Substitutions in a nanobody against ribosomal silencing factor RsfS

The nanobody covered a surface of RsfS made of strands, nearby loops and a helical stretch, where aromatic and aliphatic side chains lay among charged ones. All structures and outcomes here were computed, and none was measured at the bench.

Target sequence: MNQDKENLLAVVIKALDDKRAKDIVALDMAGLSIITDYNVITHGSSSRQINALAQAVLDAASQAGFEVNRIEGKGSTSWVLIDLGQVVVHVFSEEERDFYQLESLWTEAPSVDIAEWVS

Starting nanobody: QVQLQESGGGLVQPGGSLRLSCAASGFTFSDSAMSWVRQAPGEGREWVSDITATGLLTFYADSVKGRFTIARDNVKNTLYLLMDSLKSDDTAVYYCARNDDGGFRSPRLEYDHWGQGTQVTVSS

In silico complex, binder last:
Amino acid sequence: MNQDKENLLAVVIKALDDKRAKDIVALDMAGLSIITDYNVITHGSSSRQINALAQAVLDAASQAGFEVNRIEGKGSTSWVLIDLGQVVVHVFSEEERDFYQLESLWTEAPSVDIAEWVS
Amino acid sequence: QVQLQESGGGLVQPGGSLRLSCAASGFTFSDSAMSWVRQAPGEGREWVSDITATGLLTFYADSVKGRFTIARDNVKNTLYLLMDSLKSDDTAVYYCARNDDGGFRSPRLEYDHWGQGTQVTVSS
């Protein structure tokens, strides 16, 4: 049992919620991926918020002792992808979230109940 | 200097197949998302497909989904578009494109860098 993945997920969700990320969804990739355990999808209402959300995730993961594997689209106005290994975080603009519908790639992945980490 | 060079276009009959290539240089290819965009005669530009830097995620316009496959080879710095079941509506100049920040689709299809394009003509 890898307890670190649940800890990292909580760190990510709390960081996003603290910065008021919209419609946070966490998908459990068990049985669907051997590379990552969770995909987290959210959006921000402006490019400034998108990048603030991405930075909050990076800072929180680092302070909790987790490594950042890579970032795609840092500084973007549309989509920032943060690969933390066990958790991959996708911060979209609302327009690009609607366009790509990333959740539909993983329709068989159950959503994670994140209520305890969101105020 | 960023350079993108498309090749592999040509004349093909409906139902046929083509493989487009885009040779890339002047940037770290493996750090950049890449896009294919097409422009039919007398039409505006139409987004076709995106691929993430690692190739882990791919995306397609509804008009090509199930028929086209985007791929990349980060060792050879080459982007590909495999086109199957071609239709007359696929006739266009096809461009590979990227943004300097390595990011994804431009909302206005105004990427920072474009190739010169390769013509695909689907005609009986």

Numbering runs sequentially along each chain, not by an antibody scheme. Substituted residues always belong to the binder, and the residues they touch to the target.

1. P107E replaced a CDR3 proline that grazed target E96. Predicted binding stayed about the same, and the substitution was not kept. The glutamate lay against target E95, close to the negative charges of both E95 and E96, while binder S106 gained a hydrogen bond to target Y100. Repulsion may have cancelled the benefit of the added contacts.

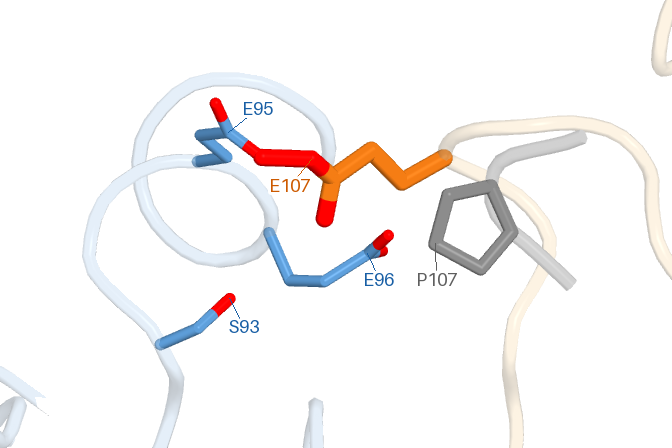
P107E beside target S93, E95 and E96, with the old side chain gray, the new one orange and target residues blue. Throughout, dashed lines are the polar contacts of just the one model drawn; the text counts only contacts that most of the models share.

2. D50W put tryptophan in place of a CDR2 aspartate that hydrogen-bonded to target Y100. It was predicted to weaken binding. The variant could not be placed reliably, perhaps because the large ring both removed the bond and crowded the tyrosine.

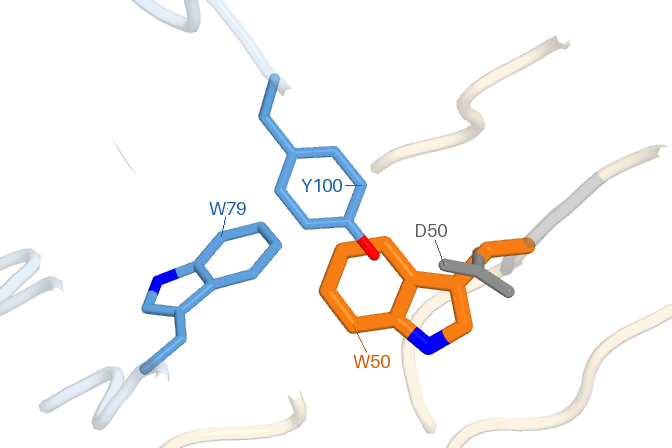
D50W laid onto the earlier pose, with target W79 and Y100.

3. D31N+F104V changed a CDR1 aspartate salt-bridged to target R70 and a CDR3 phenylalanine resting on target W79. The pair was predicted to be harmful, and no dependable pose emerged. Losing the charge, shrinking the hydrophobic contact, or both could have been responsible.

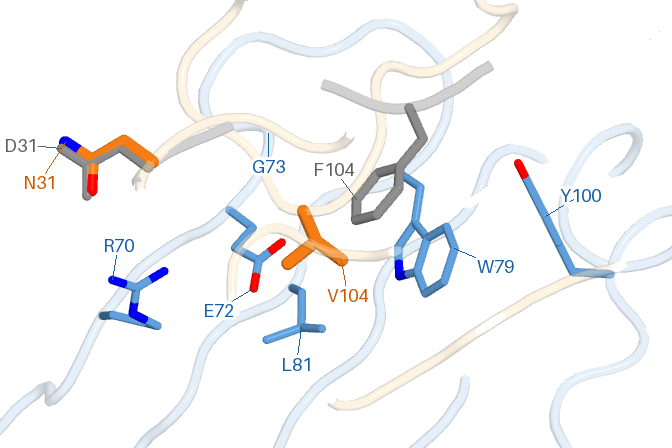
D31N+F104V laid onto the earlier pose, with target R70, E72, G73, W79, L81 and Y100.

4. R105H+E110D altered CDR3, where R105 brushed target S78, E96, F99 and Y100, and E110 had no lasting contact. The prediction was essentially unchanged, so the starting design stayed. Histidine only grazed E96, D110 had no steady partner, and binder T54 gained a hydrogen bond to target E72. Both substituted positions seemed peripheral.

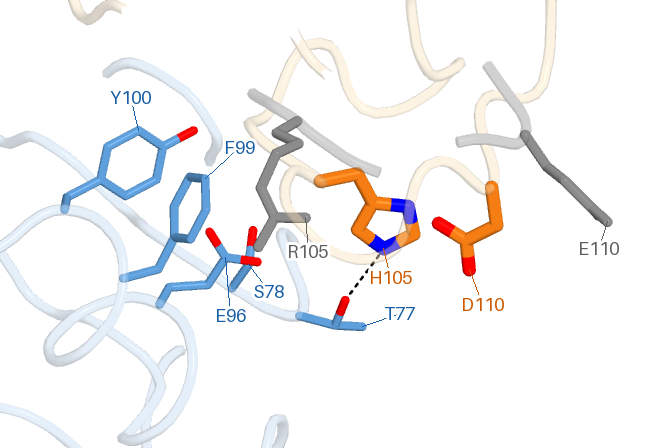
R105H+E110D with target T77, S78, E96, F99 and Y100.

5. D101L+F104L placed two leucines in CDR3, where D101 had skimmed target S76 and F104 had lain against W79. Together they were predicted to weaken binding. With the pose uncertain and two residues changed at once, the loss could not be assigned to either.

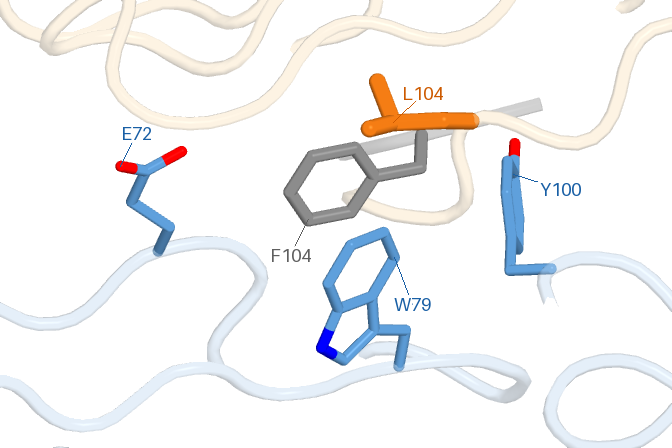
F104L with target E72, W79 and Y100.

6. S30Y+A53K enlarged two small residues. S30 in CDR1 had lightly touched target R70, and A53 in CDR2 had sat against target E72, bonding to it through the backbone. Modelled binding weakened, and the pose became uncertain. Although lysine could complement the glutamate's charge, there may have been too little room for one or both side chains.

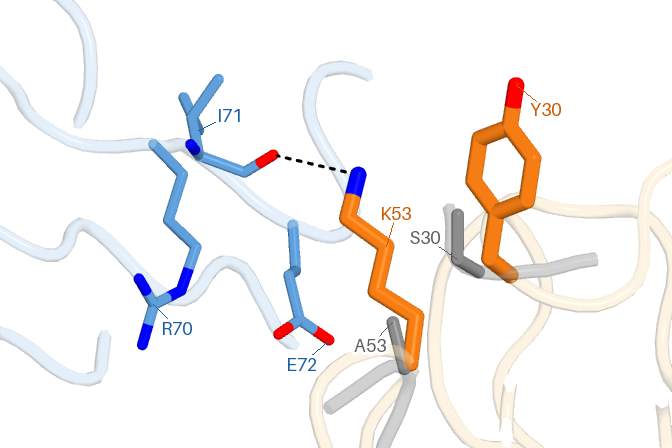
S30Y+A53K with target R70, I71 and E72.

7. L57V+F104I changed the CDR2 leucine that skirted target W79, L81, H90, L102, L105 and W106, along with the CDR3 ring on W79. This combination was predicted to be harmful and gave no trustworthy placement. Both new residues branch next to the backbone, which may have suited this largely hydrophobic patch poorly.

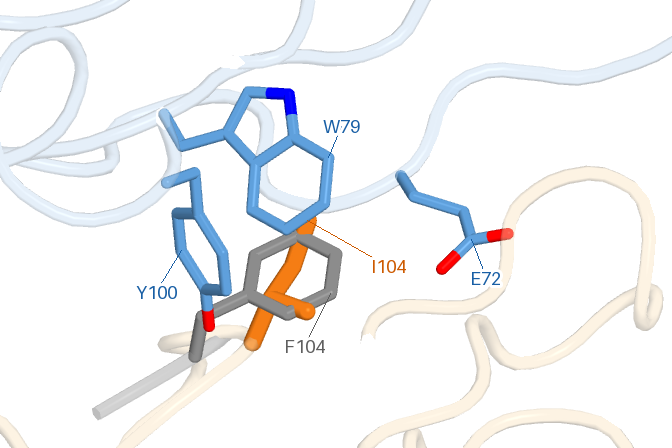
F104I with target E72, W79 and Y100.

8. P107S put serine in place of the CDR3 proline at the edge of target E96. It was predicted to strengthen binding, and the variant became the best design so far. Serine hydrogen-bonded to E96 and lay against target F99, while binder S106 also met F99 and bonded to target Y100. Removing proline may have let the loop settle against the helix, here without adding charge or bulk.

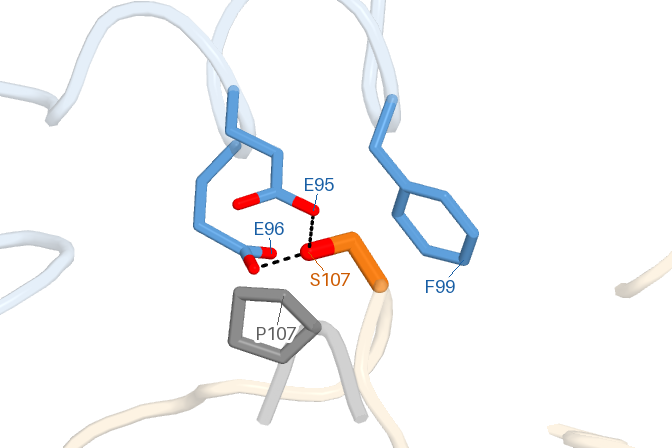
P107S with target E95, E96 and F99, the old binder laid onto the new pose.

9. T52L+R105H changed a CDR2 threonine in faint contact with target E72 and W79, and the CDR3 arginine that now grazed S78 and E96. The pair was predicted to be harmless but brought no gain and was dropped. Leucine leaned on E72, and histidine brushed target S76, T77, S78 and E96. A nonpolar contact with a charged residue probably offered little.

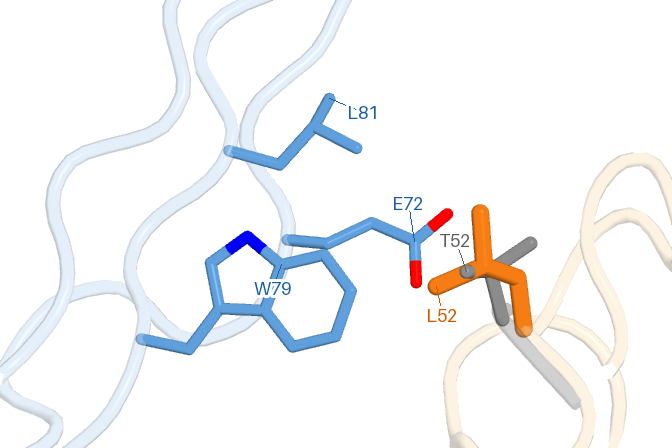
T52L with target E72, W79 and L81.

10. R105H alone replaced the arginine loosely touching target S78 and E96. Computed binding held level, and arginine stayed. Histidine made similarly faint contacts with target T77, S78 and E96, suggesting that the arginine's charge contributed little.

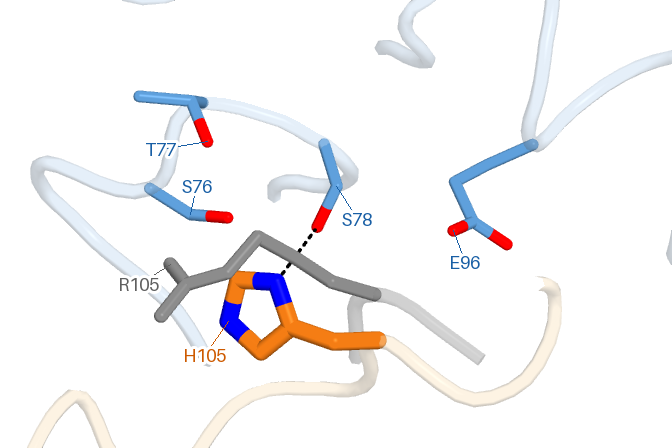
R105H with target S76, T77, S78 and E96.

11. S107F exchanged the CDR3 serine, bonded to target E96 and resting on F99, for an aromatic ring. The prediction was for weaker binding. Phenylalanine lay across target E95, E96 and F99 with a backbone hydrogen bond to E96, but the hydroxyl bond was gone and binder R108 no longer rested on E95. The rigid ring may have been too bulky beside the helix.

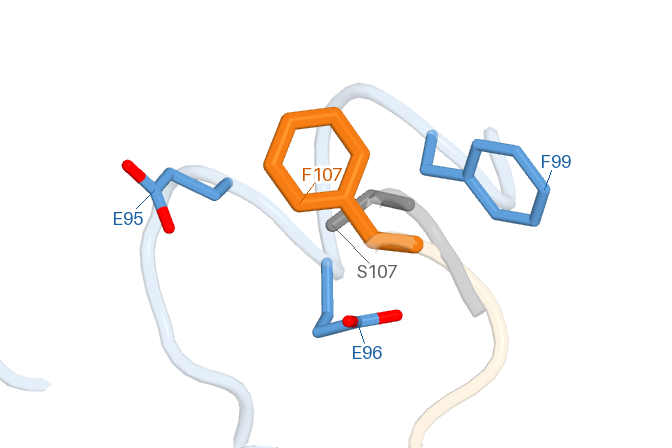
S107F with target E95, E96 and F99.

12. F104Y added a hydroxyl to the CDR3 residue that lay against target W79 and Y100 and bonded through its backbone to S78. It was predicted to weaken binding greatly. No reliable pose remained, and a polar group may have been costly in this hydrophobic spot.

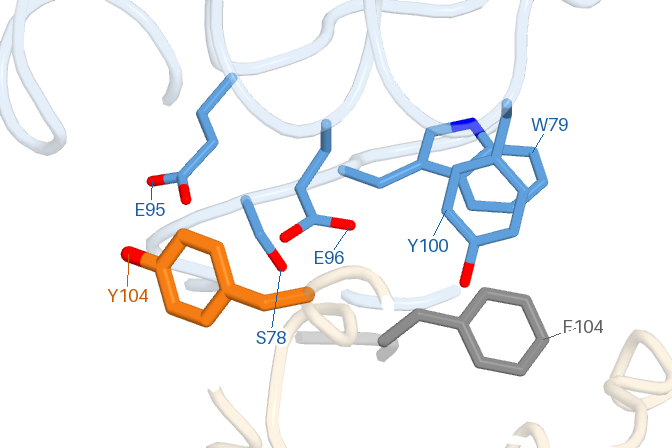
F104Y laid onto the earlier pose, with target S78, W79, E95, E96 and Y100.

13. G102T+R105Q replaced a CDR3 glycine with no steady contact and the arginine skimming target S78 and E96. Predicted binding fell sharply, and the binder's placement was unresolved. Since position 105 had tolerated histidine, lost glycine flexibility was a plausible cause, though neither substitution was tried alone.

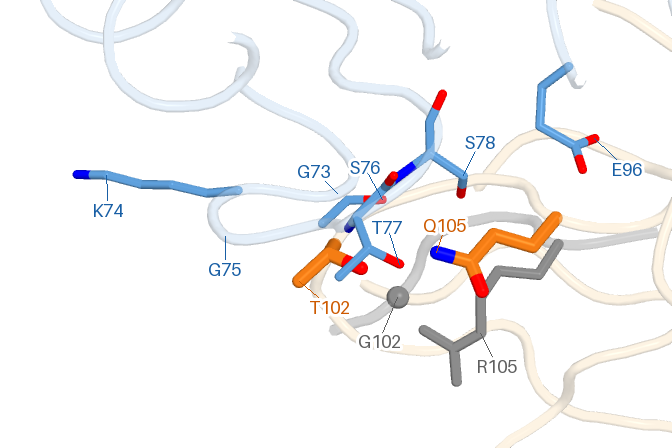
G102T+R105Q laid onto the earlier pose, with target G73 through S78 and E96.

14. L56E+F59V changed two CDR2 residues: L56 had rested on target I35, and F59 on target W79, Y100, L102 and L105. The pair was predicted to be helpful and joined P107S in the best design so far. E56 formed a salt bridge with target R70, although it also approached the like charge of D83. V59 kept only the Y100 contact, while binder W47 gained packing against Y100 and binder L57 against W79. The charge pair, the repacking, or both may have produced the gain.

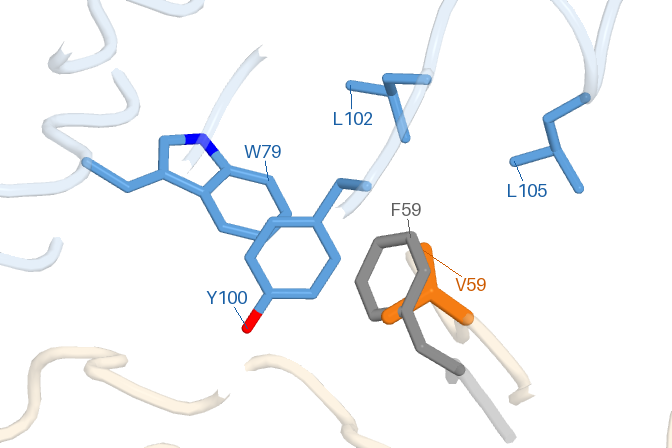
F59V with target W79, Y100, L102 and L105.

15. S107L replaced the serine that now hydrogen-bonded to target E95 and E96 and lay against F99. It was predicted to be harmless, with no advantage, so serine was retained. Leucine covered all three residues without those bonds, and binder R108 lost its packing on E95. Nonpolar contact from a side chain smaller than phenylalanine apparently made up the difference.

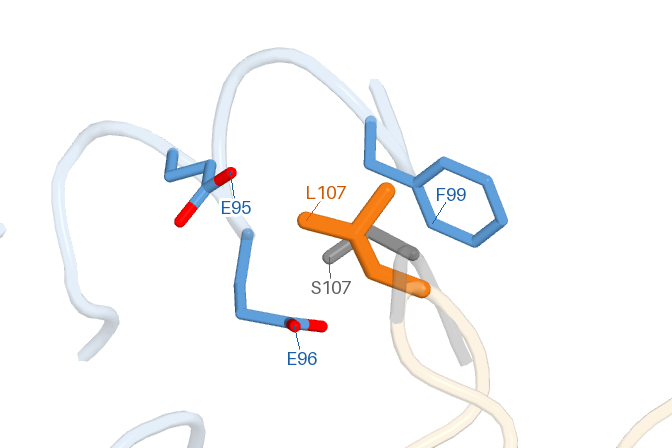
S107L with target E95, E96 and F99.

16. F104I, this time alone, removed the ring on target W79 at the position whose backbone bonded to S78. Binding was predicted to weaken. Isoleucine touched W79 and Y100, but the S78 bond disappeared, possibly because branching near the backbone shifted the loop.

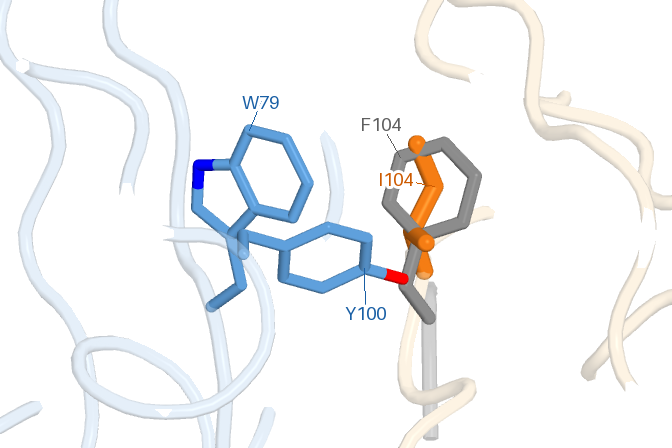
F104I with target W79 and Y100.

17. F104L replaced the same phenylalanine, with its contacts to target W79 and S78. It was predicted to strengthen binding and was carried forward. Leucine preserved both contacts, and binder S107 gained packing against target E95. A smaller side chain that branches farther out may have let the loop seat better. The loss in round 5 might therefore have come from D101L or from the different background.

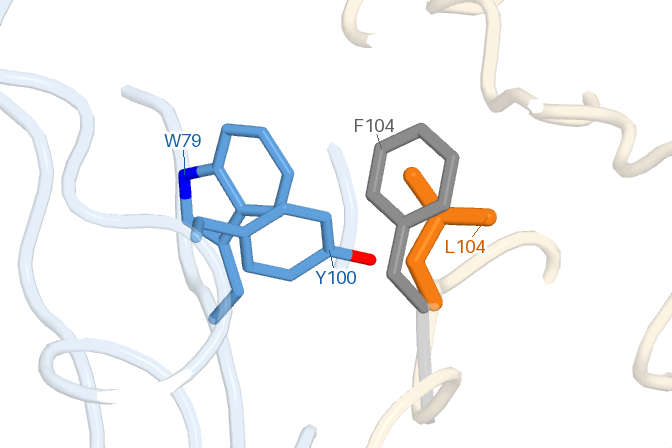
F104L with target W79 and Y100.

18. L104Y put tyrosine in place of the leucine lying on target W79 and backbone-bonded to S78. It was predicted to be very harmful. Tyrosine kept both contacts, reached target Y100 and added a hydrogen bond to E72, so the contacts did not explain the result. A cost of burying the hydroxyl would fit both this round and round 12.

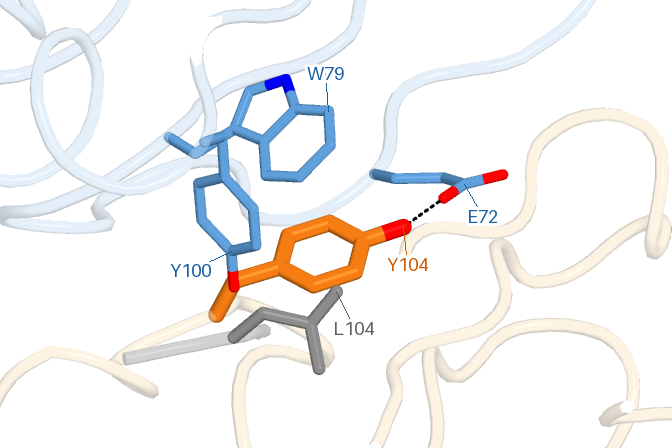
L104Y with target E72, W79 and Y100.

The best design overall carried L56E+F59V+F104L+P107S. It was predicted to bind far better than the starting nanobody, with moderate confidence in the modelled interface.

Final nanobody: QVQLQESGGGLVQPGGSLRLSCAASGFTFSDSAMSWVRQAPGEGREWVSDITATGELTVYADSVKGRFTIARDNVKNTLYLLMDSLKSDDTAVYYCARNDDGGLRSSRLEYDHWGQGTQVTVSS

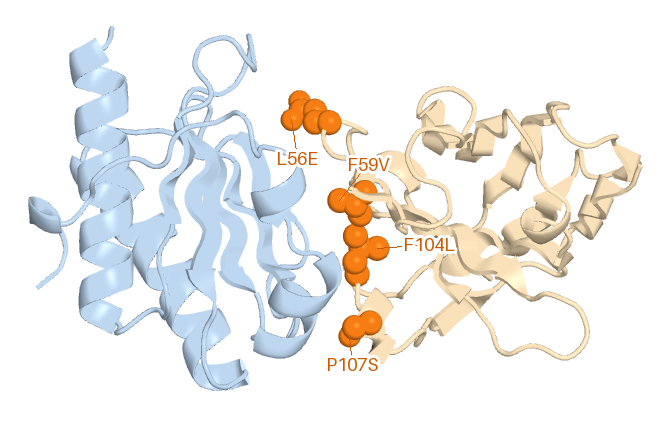
The final complex, with the target pale blue, the binder pale orange and the side chains that differ from the start as orange spheres.

The predictions favored a binder that covered the target's hydrophobic center and made polar contacts around it. Binder L57 lay on target W79, L102 and W106, framework W47 on F99 and Y100, and V59 on Y100, while binder D50 and S106 hydrogen-bonded to that tyrosine. On the strands, binder T54 and E56 engaged target R70, and the A53 backbone bonded to E72. On the helix, binder S107 bonded to target E95 and E96, and binder R108 formed a salt bridge with E95.

At binder position 104, the predictions preferred leucine, which packed on target W79 while keeping the backbone bond to S78. They accepted serine or leucine at 107, allowed histidine at 105, and favored glutamate at 56 with valine at 59 as a pair. They disfavored tyrosine at 104 most strongly among single substitutions, and also isoleucine there, tryptophan at 50 and phenylalanine at 107. Changes to binder S30, D31, A53, L57, D101 and G102, as well as R105Q, appeared only in unfavorable pairs, so the case for avoiding each was less certain.